Editing a Minibinder Against a Woesebacteria Hydrolase

A phenylalanine on a loop, met by three side chains of the starting binder, is the landmark of this site on the target, an AB hydrolase-1 domain-containing protein from Candidatus Woesebacteria. The binder has 69 residues and makes most of its contacts through its first helix. Every structure and binding effect described here is predicted by computation, not measured.

Target sequence: MKTIILPGYSLHNKDWAQDLKRELNLGHEIIVHNWEHWQGKASLSPRRETARILQELGEGEVNIIAKSVGTFICVILAPNLKGRVRKVILCGIPSVSNDRKEKFIDGLREIPSENVICFQNAGDPFASYDEVKIFLAGVSPKIKVIKKERSDHSYPYPEEFTRFLNE

Starting binder: MRDPDEDEEMRLMALDIIAGMLFAMVERGIITEEQARAKVAHMEPDGPLTRRDRREVRRLLDALLRARR

Backbone model:
């Protein structure tokens, strides 16, 4: 079993992901996915990142922790894992448009809703908790959406992430 | 694996998310329109694929800013 962290777009998300990896108490391998565009020579490519992630994961069950733009890559990736996805943590969903809803429905279809959780800051500048709660109700109404009392795009919740991934 | 047309659609959807995030920052007064355009210019170092994505994000951001007015 492995847990992969899919961070946000910008390079400062590497620090968040590395800090999270150090603080997670899971007892199995934790992978921080490094986006190819962080090296400065490649554009973001969901297809290429999916292939890179599949190669990093190898075989076995997978948990996913996805933040911001990483949540969109998560729902593209998940069908390619063909039932290997155990649990998903979404945080800081940055877009709640109807176009995105269809991708989330498709990507999460085979994952039991009790194995998906979202953490969204109340005042997240890209999409608020209230907006994300409505969005995810349209995707799967039983997905828990946890409200956090922050107004930024920071998701430092390793204890809650550990608790969910352990049970 | 997905075909090339579907991959291009998903790429554009991901770039649209990035443009929308910059637009939301402008809408909420966190940055100015000029600062948002500057962030697009410095999101990735120079390179053929990087320049293509920068042009697309700029185009999407400019369309959002224009429609706001």
């Amino acid at each position: 079993m492995k847990t992969i962290i899919l961070p946000g777009y910008s390079l400062h998300n590497k620090d968040w992901a590395q800090d999270l990896k150090r603080e997670l108490n899971l007892g199995h391998e934790i992978i921080v996915h490094n986006w190819e565009h962080w090296q400065g020579k490649a554009s973001l490519s969901p297809r290429r990142e999916t292939a890179r992630i599949l190669q990093e994961l190898g075989e076995g069950e997978v948990n996913i922790i996805a933040k911001s733009v990483g949540t969109f890559i998560c729902v593209i990736l998940a069908p390619n894992l063909k039932g290997r996805v155990r649990k998903v943590i979404l945080c800081g969903i940055p877009s709640v448009s109807n176009d995105r809803k269809e991708k989330f429905i498709d990507g999460l279809r085979e994952i039991p809703s009790e194995n998906v959780i979202c953490f969204q800051n109340a005042g997240d500048p890209f999409a608020s908790y209230d907006e994300v709660k409505i969005f995810l109700a349209g995707v799967s109404p039983k997905i828990k959406v946890i409200k956090k009392e922050r107004s930024d795009h920071s998701y430092p919740y390793p204890e809650e992430f550990t608790r969910f991934l352990n049970e | 694996m997905r075909d090339p047309d579907e991959d291009e659609e998903m790429r554009l959807m991901a770039l649209d998310i990035i443009a929308g995030m910059l637009f939301a920052m402008v809408e909420r007064g966190i940055i100015t329109e000029e600062q948002a355009r500057a962030k697009v210019a410095h999101m990735e170092p120079d390179g053929p694929l990087t320049r293509r994505d920068r042009r697309e994000v700029r185009r999407l951001l400019d369309a959002l800013l224009r429609a706001r007015r």

Each round edits the template, meaning the best design so far. Edited positions always belong to the binder.

1. A24→G and R28→K alter the first helix, where A24 rests on target F126, and R28 touches target P125 and hydrogen-bonds to the D124 backbone. Computed binding goes down, and the template stays. The variant cannot be placed reliably, so its contacts are unknown. Glycine may loosen the helix, or lysine may replace arginine poorly.

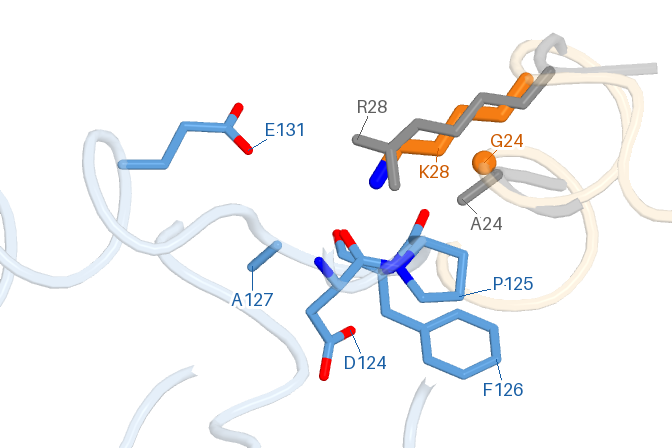
A24→G and R28→K, laid onto the earlier pose near target D124, P125 and F126, with old side chains gray, new ones orange and target residues blue. In every panel, a dashed line is a polar contact in that particular model; the text goes by what most predictions agree on, which may be fewer bonds.

2. M10→D replaces a methionine lying against target P46 and I76, and A14→I enlarges an alanine touching target L44 and F72. The variant scores far above the template and replaces it. D10 keeps the methionine's partners and adds a salt bridge to target K103, while I14 meets target L44 and I73. Charge pairing and fuller hydrophobic packing are both plausible causes, and this round cannot separate them.

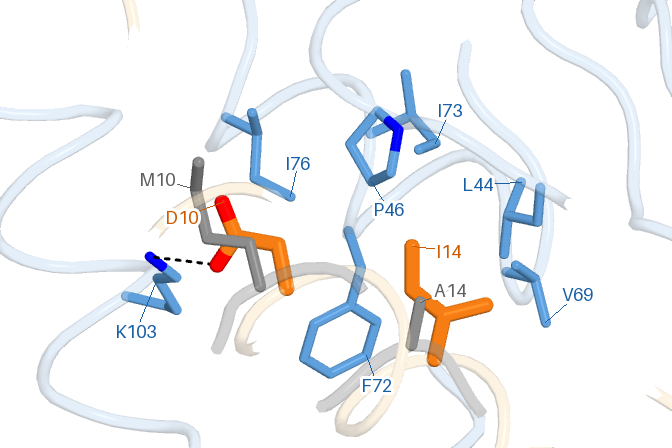
M10→D and A14→I among target L44, P46, F72, I73, I76 and K103.

3. M21→E changes a first-helix residue that sits against target P94 and F126. Computed binding goes down sharply, and the edit is dropped. No dependable pose emerges, but the likely cost is that of pressing a charge against two nonpolar rings.

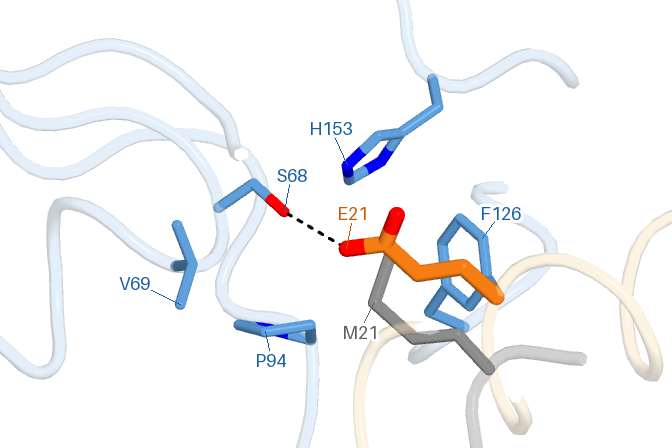
M21→E near target P94, F126 and H153.

4. I17→S, I18→L and D53→I come together. On the target, I17 touches F72, P94, S95 and R100, I18 touches Y9, and the third helix's D53 hydrogen-bonds to S43 and the L44 backbone. The design scores far below the template and is set aside. S17 retains target F72 and hydrogen-bonds to R100, L18 reaches target Y9 and V69, and I53 merely rests on target S43. Lost packing at 17 and lost hydrogen bonds at 53 could each contribute.

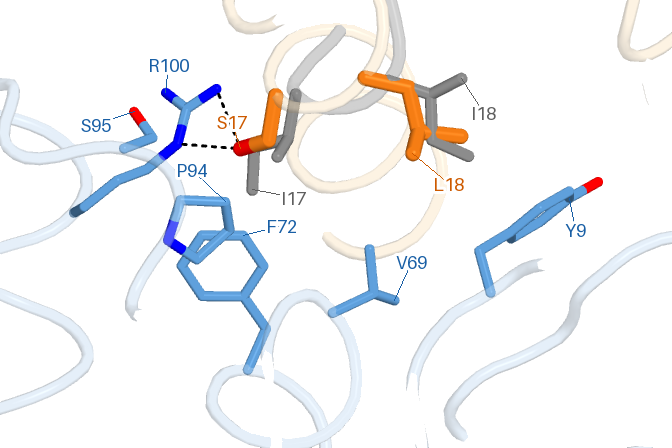
I17→S and I18→L beside target Y9, V69, F72, P94 and R100.

5. The edits are D10→E, I14→V and P48→L. D10 pairs with target K103, I14 contacts target L44 and I73, and the loop residue P48 lies against target Y9, H37 and W38. Computed binding holds level, so the template stands. E10 preserves the salt bridge, V14 meets target L44, P46 and F72, and L48 only grazes target Y9. The helix edits conserve their chemistry, which may explain the tolerance, though the lost proline contacts carry no evident cost.

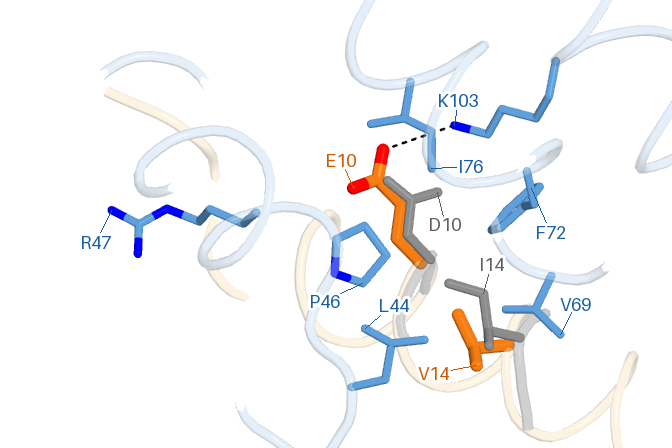
D10→E and I14→V with target L44, P46, F72 and K103.

6. R2→L removes an N-terminal charge near the similarly charged target K103, and I30→R replaces a loop residue that brushes target P125. The variant scores about even with the template and is not kept. L2 leans on target R47, and R30 hydrogen-bonds to the backbones of target G123 and S151. Binder E6 and D7 gain salt bridges, but D7 loses its hold on target R47, so gains and losses may cancel.

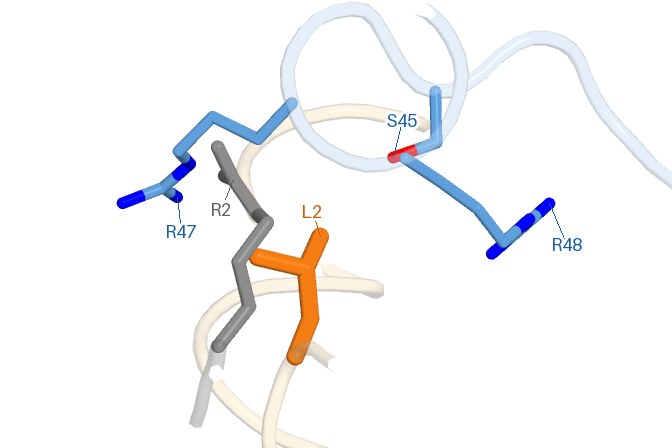
R2→L near target S45, R47 and R48, with the old binder laid onto the new pose.

7. E44→A shortens a loop residue with no lasting target contact. The edit is predicted to boost binding and enters the template. A44 only skims target Y9 and H37, but its binder neighbours M43 and P45 now reach target Y9 and W38, respectively. Removing the carboxylate may let the loop settle against this aromatic patch.

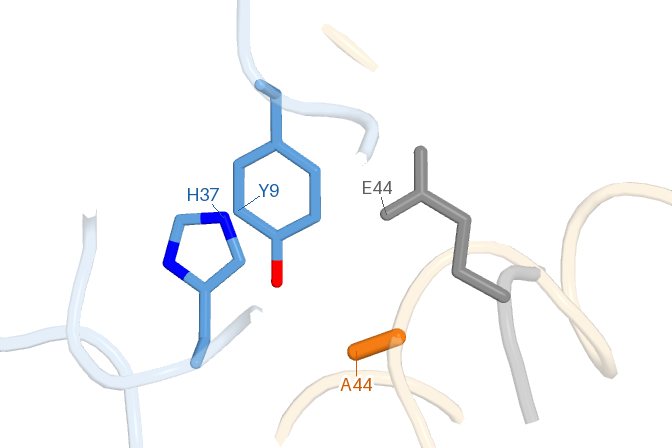
E44→A near target Y9 and H37, with the old binder laid onto the new pose.

8. R2→L returns with E27→R. R2 now touches target R47 and I76, with a backbone hydrogen bond to R47, while E27 in the first helix has no regular partner. Predicted binding is essentially unchanged, as is the template. L2 keeps only the packing against R47, and R27 finds nothing to hold. Relief of repulsion from target K103 may offset the lost contacts.

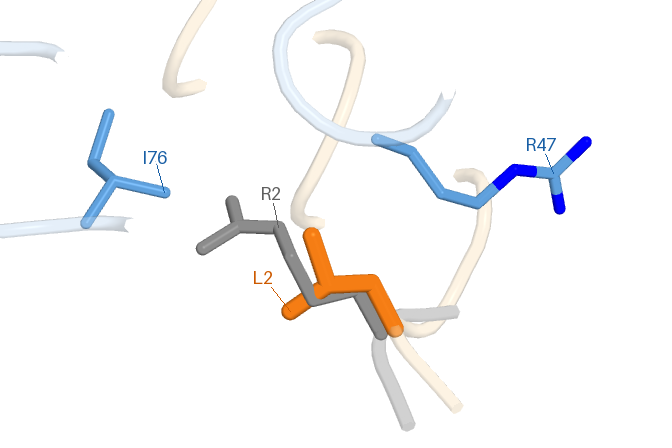
R2→L beside target R47 and I76.

9. R2→L, again replacing the arginine against target R47 and I76, is combined with G20→E in the first helix and G47→I in a loop. Neither glycine has a stable target contact. Computed binding goes up, and all three edits are carried forward. L2 lies against target P46, R47 and I76, E20 forms a hydrogen bond to target S95 and a salt bridge to R100, and I47 meets target Y9. Binder D46 also gains a backbone hydrogen bond with target L11. Since earlier designs with R2→L were level, the glycine replacements seem the likelier contributors, although neither is isolated.

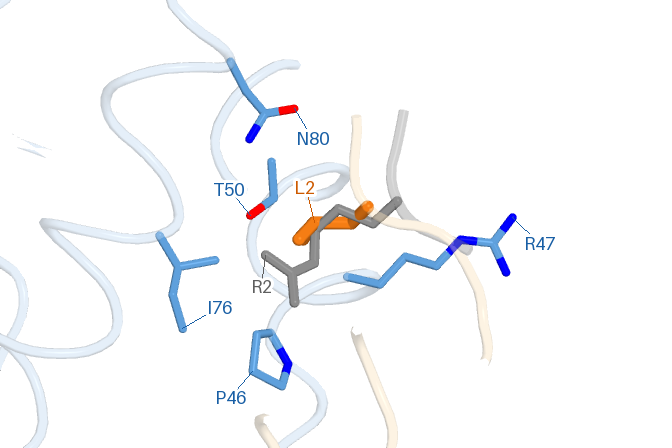
R2→L among target P46, R47, I76 and N80.

10. L22→M changes a first-helix residue that does not engage the target. The design scores level with the template, which remains in place. Methionine makes no consistent contact either, so the interface probably does not register the exchange.

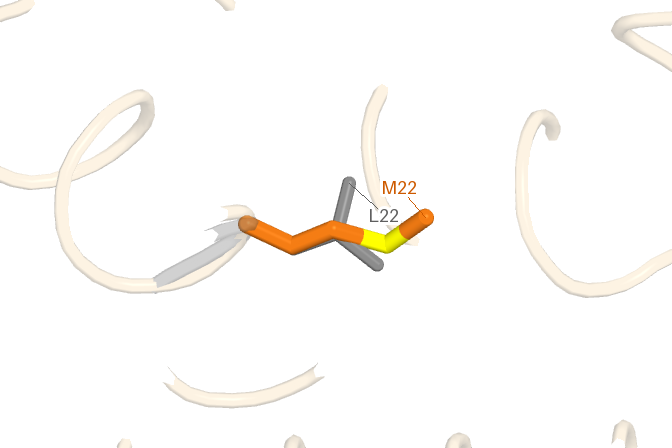
L22→M, with no target residue close enough to be drawn.

11. L2→Y, P45→R and D53→T alter the leucine against target P46, R47 and I76, a loop proline grazing target L11, and the aspartate bonded to target S43. The combination is predicted to diminish binding and is discarded. Y2 retains only R47, while R45 and T53 have no steady partners. The binder loop also loses the D46 bond to target L11 and the I47 contact with target Y9. Any of these losses might be responsible.

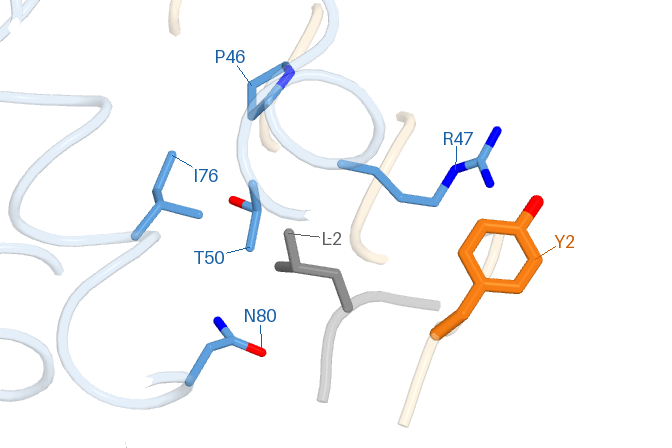
L2→Y near target P46, R47 and I76.

12. E34→D in the second helix, M43→F in the following loop and R68→S in the third helix all replace residues without persistent target contacts. Computed binding barely moves, and the template is retained. The new side chains also stay unengaged, presumably the reason they matter so little.

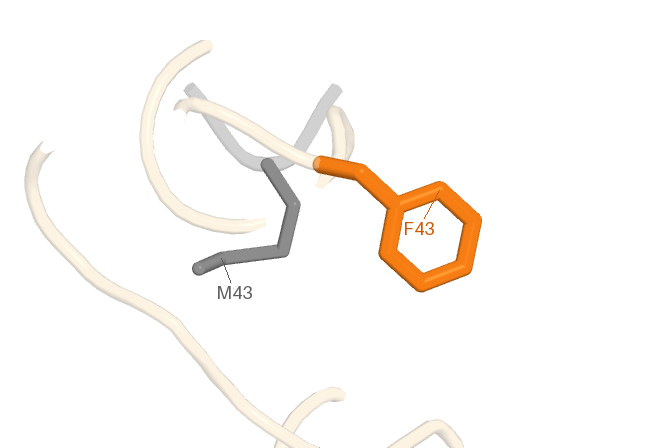
M43→F, with no target residue within drawing distance.

13. L49→V trims a loop residue resting on target Y9. The variant scores below the template and is dropped. V49 touches target G40 instead. Binder I47 leaves Y9, binder P48 trades its backbone hydrogen bond to Y9 for packing, and binder D46 loses its bond to target L11. The shorter, β-branched side chain appears to shift how the whole loop sits.

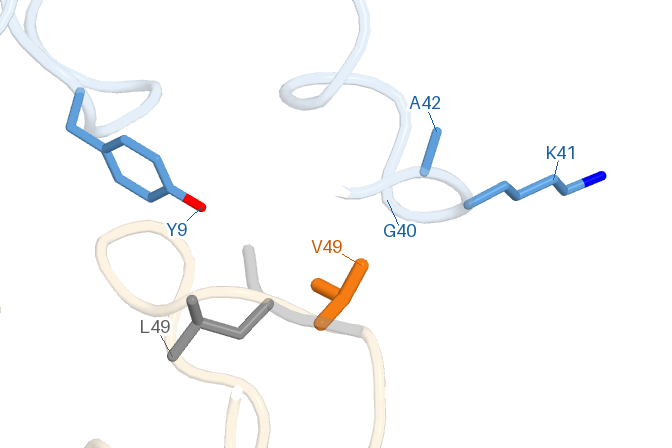
L49→V beside target Y9, G40, K41 and A42.

14. E27→K reverses a charge with no fixed target partner, and I30→R replaces the isoleucine on target P125. Predicted binding stays about the same, and neither edit is adopted. K27 remains free, R30 again bonds to the target G123 and S151 backbones, and binder R28 pairs with target E131. These polar contacts may do little more than replace bonds to water.

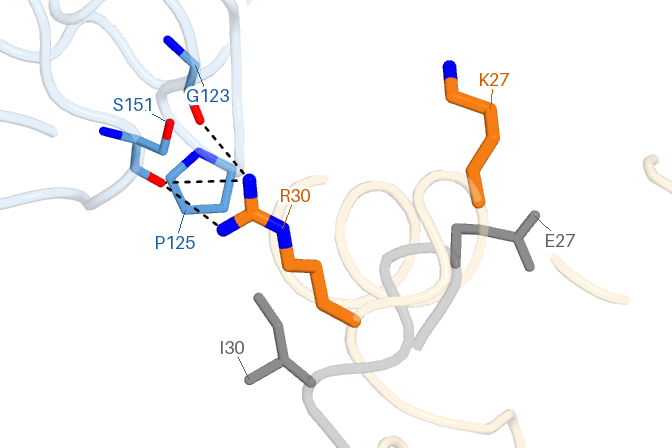
I30→R and E27→K, with target G123, P125 and S151.

15. E20→D shortens the residue bonded to target S95 and R100, and R28→K changes the one that lies on target P125 and hydrogen-bonds to its backbone. The design scores on a par with the template, which stays. D20 keeps the salt bridge and K28 the packing, but both hydrogen bonds disappear, suggesting that they are dispensable. This also hints that glycine was the costlier edit in round 1.

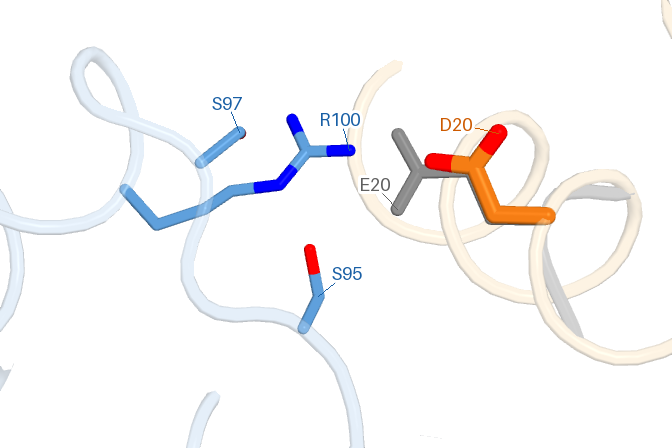
E20→D near target S95, S97 and R100.

16. R28→W and D53→Y put aromatic rings in place of residues hydrogen-bonded to target P125 and S43, respectively. The pair is predicted to diminish binding greatly and is rejected. W28 still touches P125 without the bond, Y53 has no stable contact, and binder residues 46 to 48 lose contacts with target Y9 and L11. Because lysine lost the bond at 28 without evident harm, the loss of D53 or the bulk of either ring is the more probable cause.

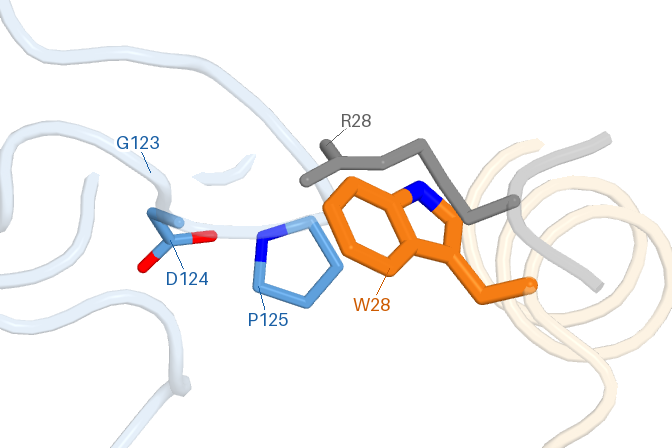
R28→W beside target G123, D124 and P125.

17. I30→R is tried alone, replacing the loop isoleucine against target P125. Computed binding shows no real change, and the template holds. The bonds to the target G123 and S151 backbones reappear, as does the bridge from binder R28 to target E131, but position 30 no longer packs against P125. The added polar contacts seem only to repay what they displace.

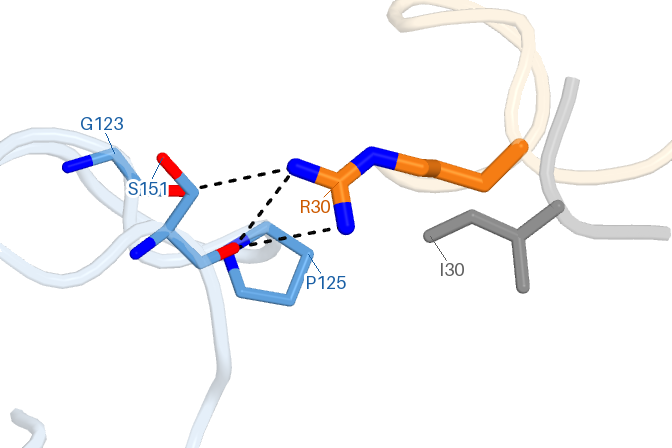
I30→R with target G123, P125 and S151.

The best design is the template from round 9, carrying R2→L, M10→D, A14→I, G20→E, E44→A and G47→I. It scores far above the starting binder, and its interface is predicted with confidence.

Final binder: MLDPDEDEEDRLMILDIIAEMLFAMVERGIITEEQARAKVAHMAPDIPLTRRDRREVRRLLDALLRARR

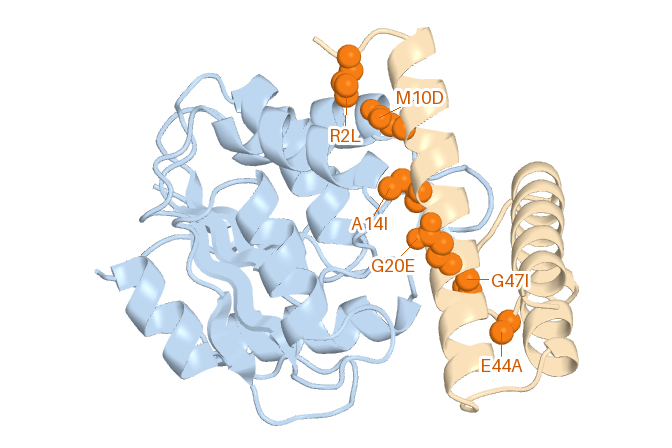
The whole final complex, with the target pale blue, the binder pale orange and the side chains that differ from the start as orange spheres.

The predictions favor a first helix with a nonpolar face, on which binder I14, I17, I18, M21, A24 and M25 cover target Y9, V69, F72, P94 and F126. Acidic side chains at binder positions 10, 16 and 20 border this face and pair with target K103 and R100, and either acid appears acceptable at 10 and 20. In the loop over target Y9, they favor alanine over glutamate at binder position 44 and leucine over valine at 49, with I47 adding a nonpolar contact.

Glutamate at binder position 21 is the clearest thing to avoid. Every design that replaces D53 also scores lower, though always with other edits present, and the same caveat applies to serine at 17, glycine at 24 and tryptophan at 28. Extra hydrogen bonds from position 30, and exchanges among side chains that stay clear of the target, bring no predicted gain.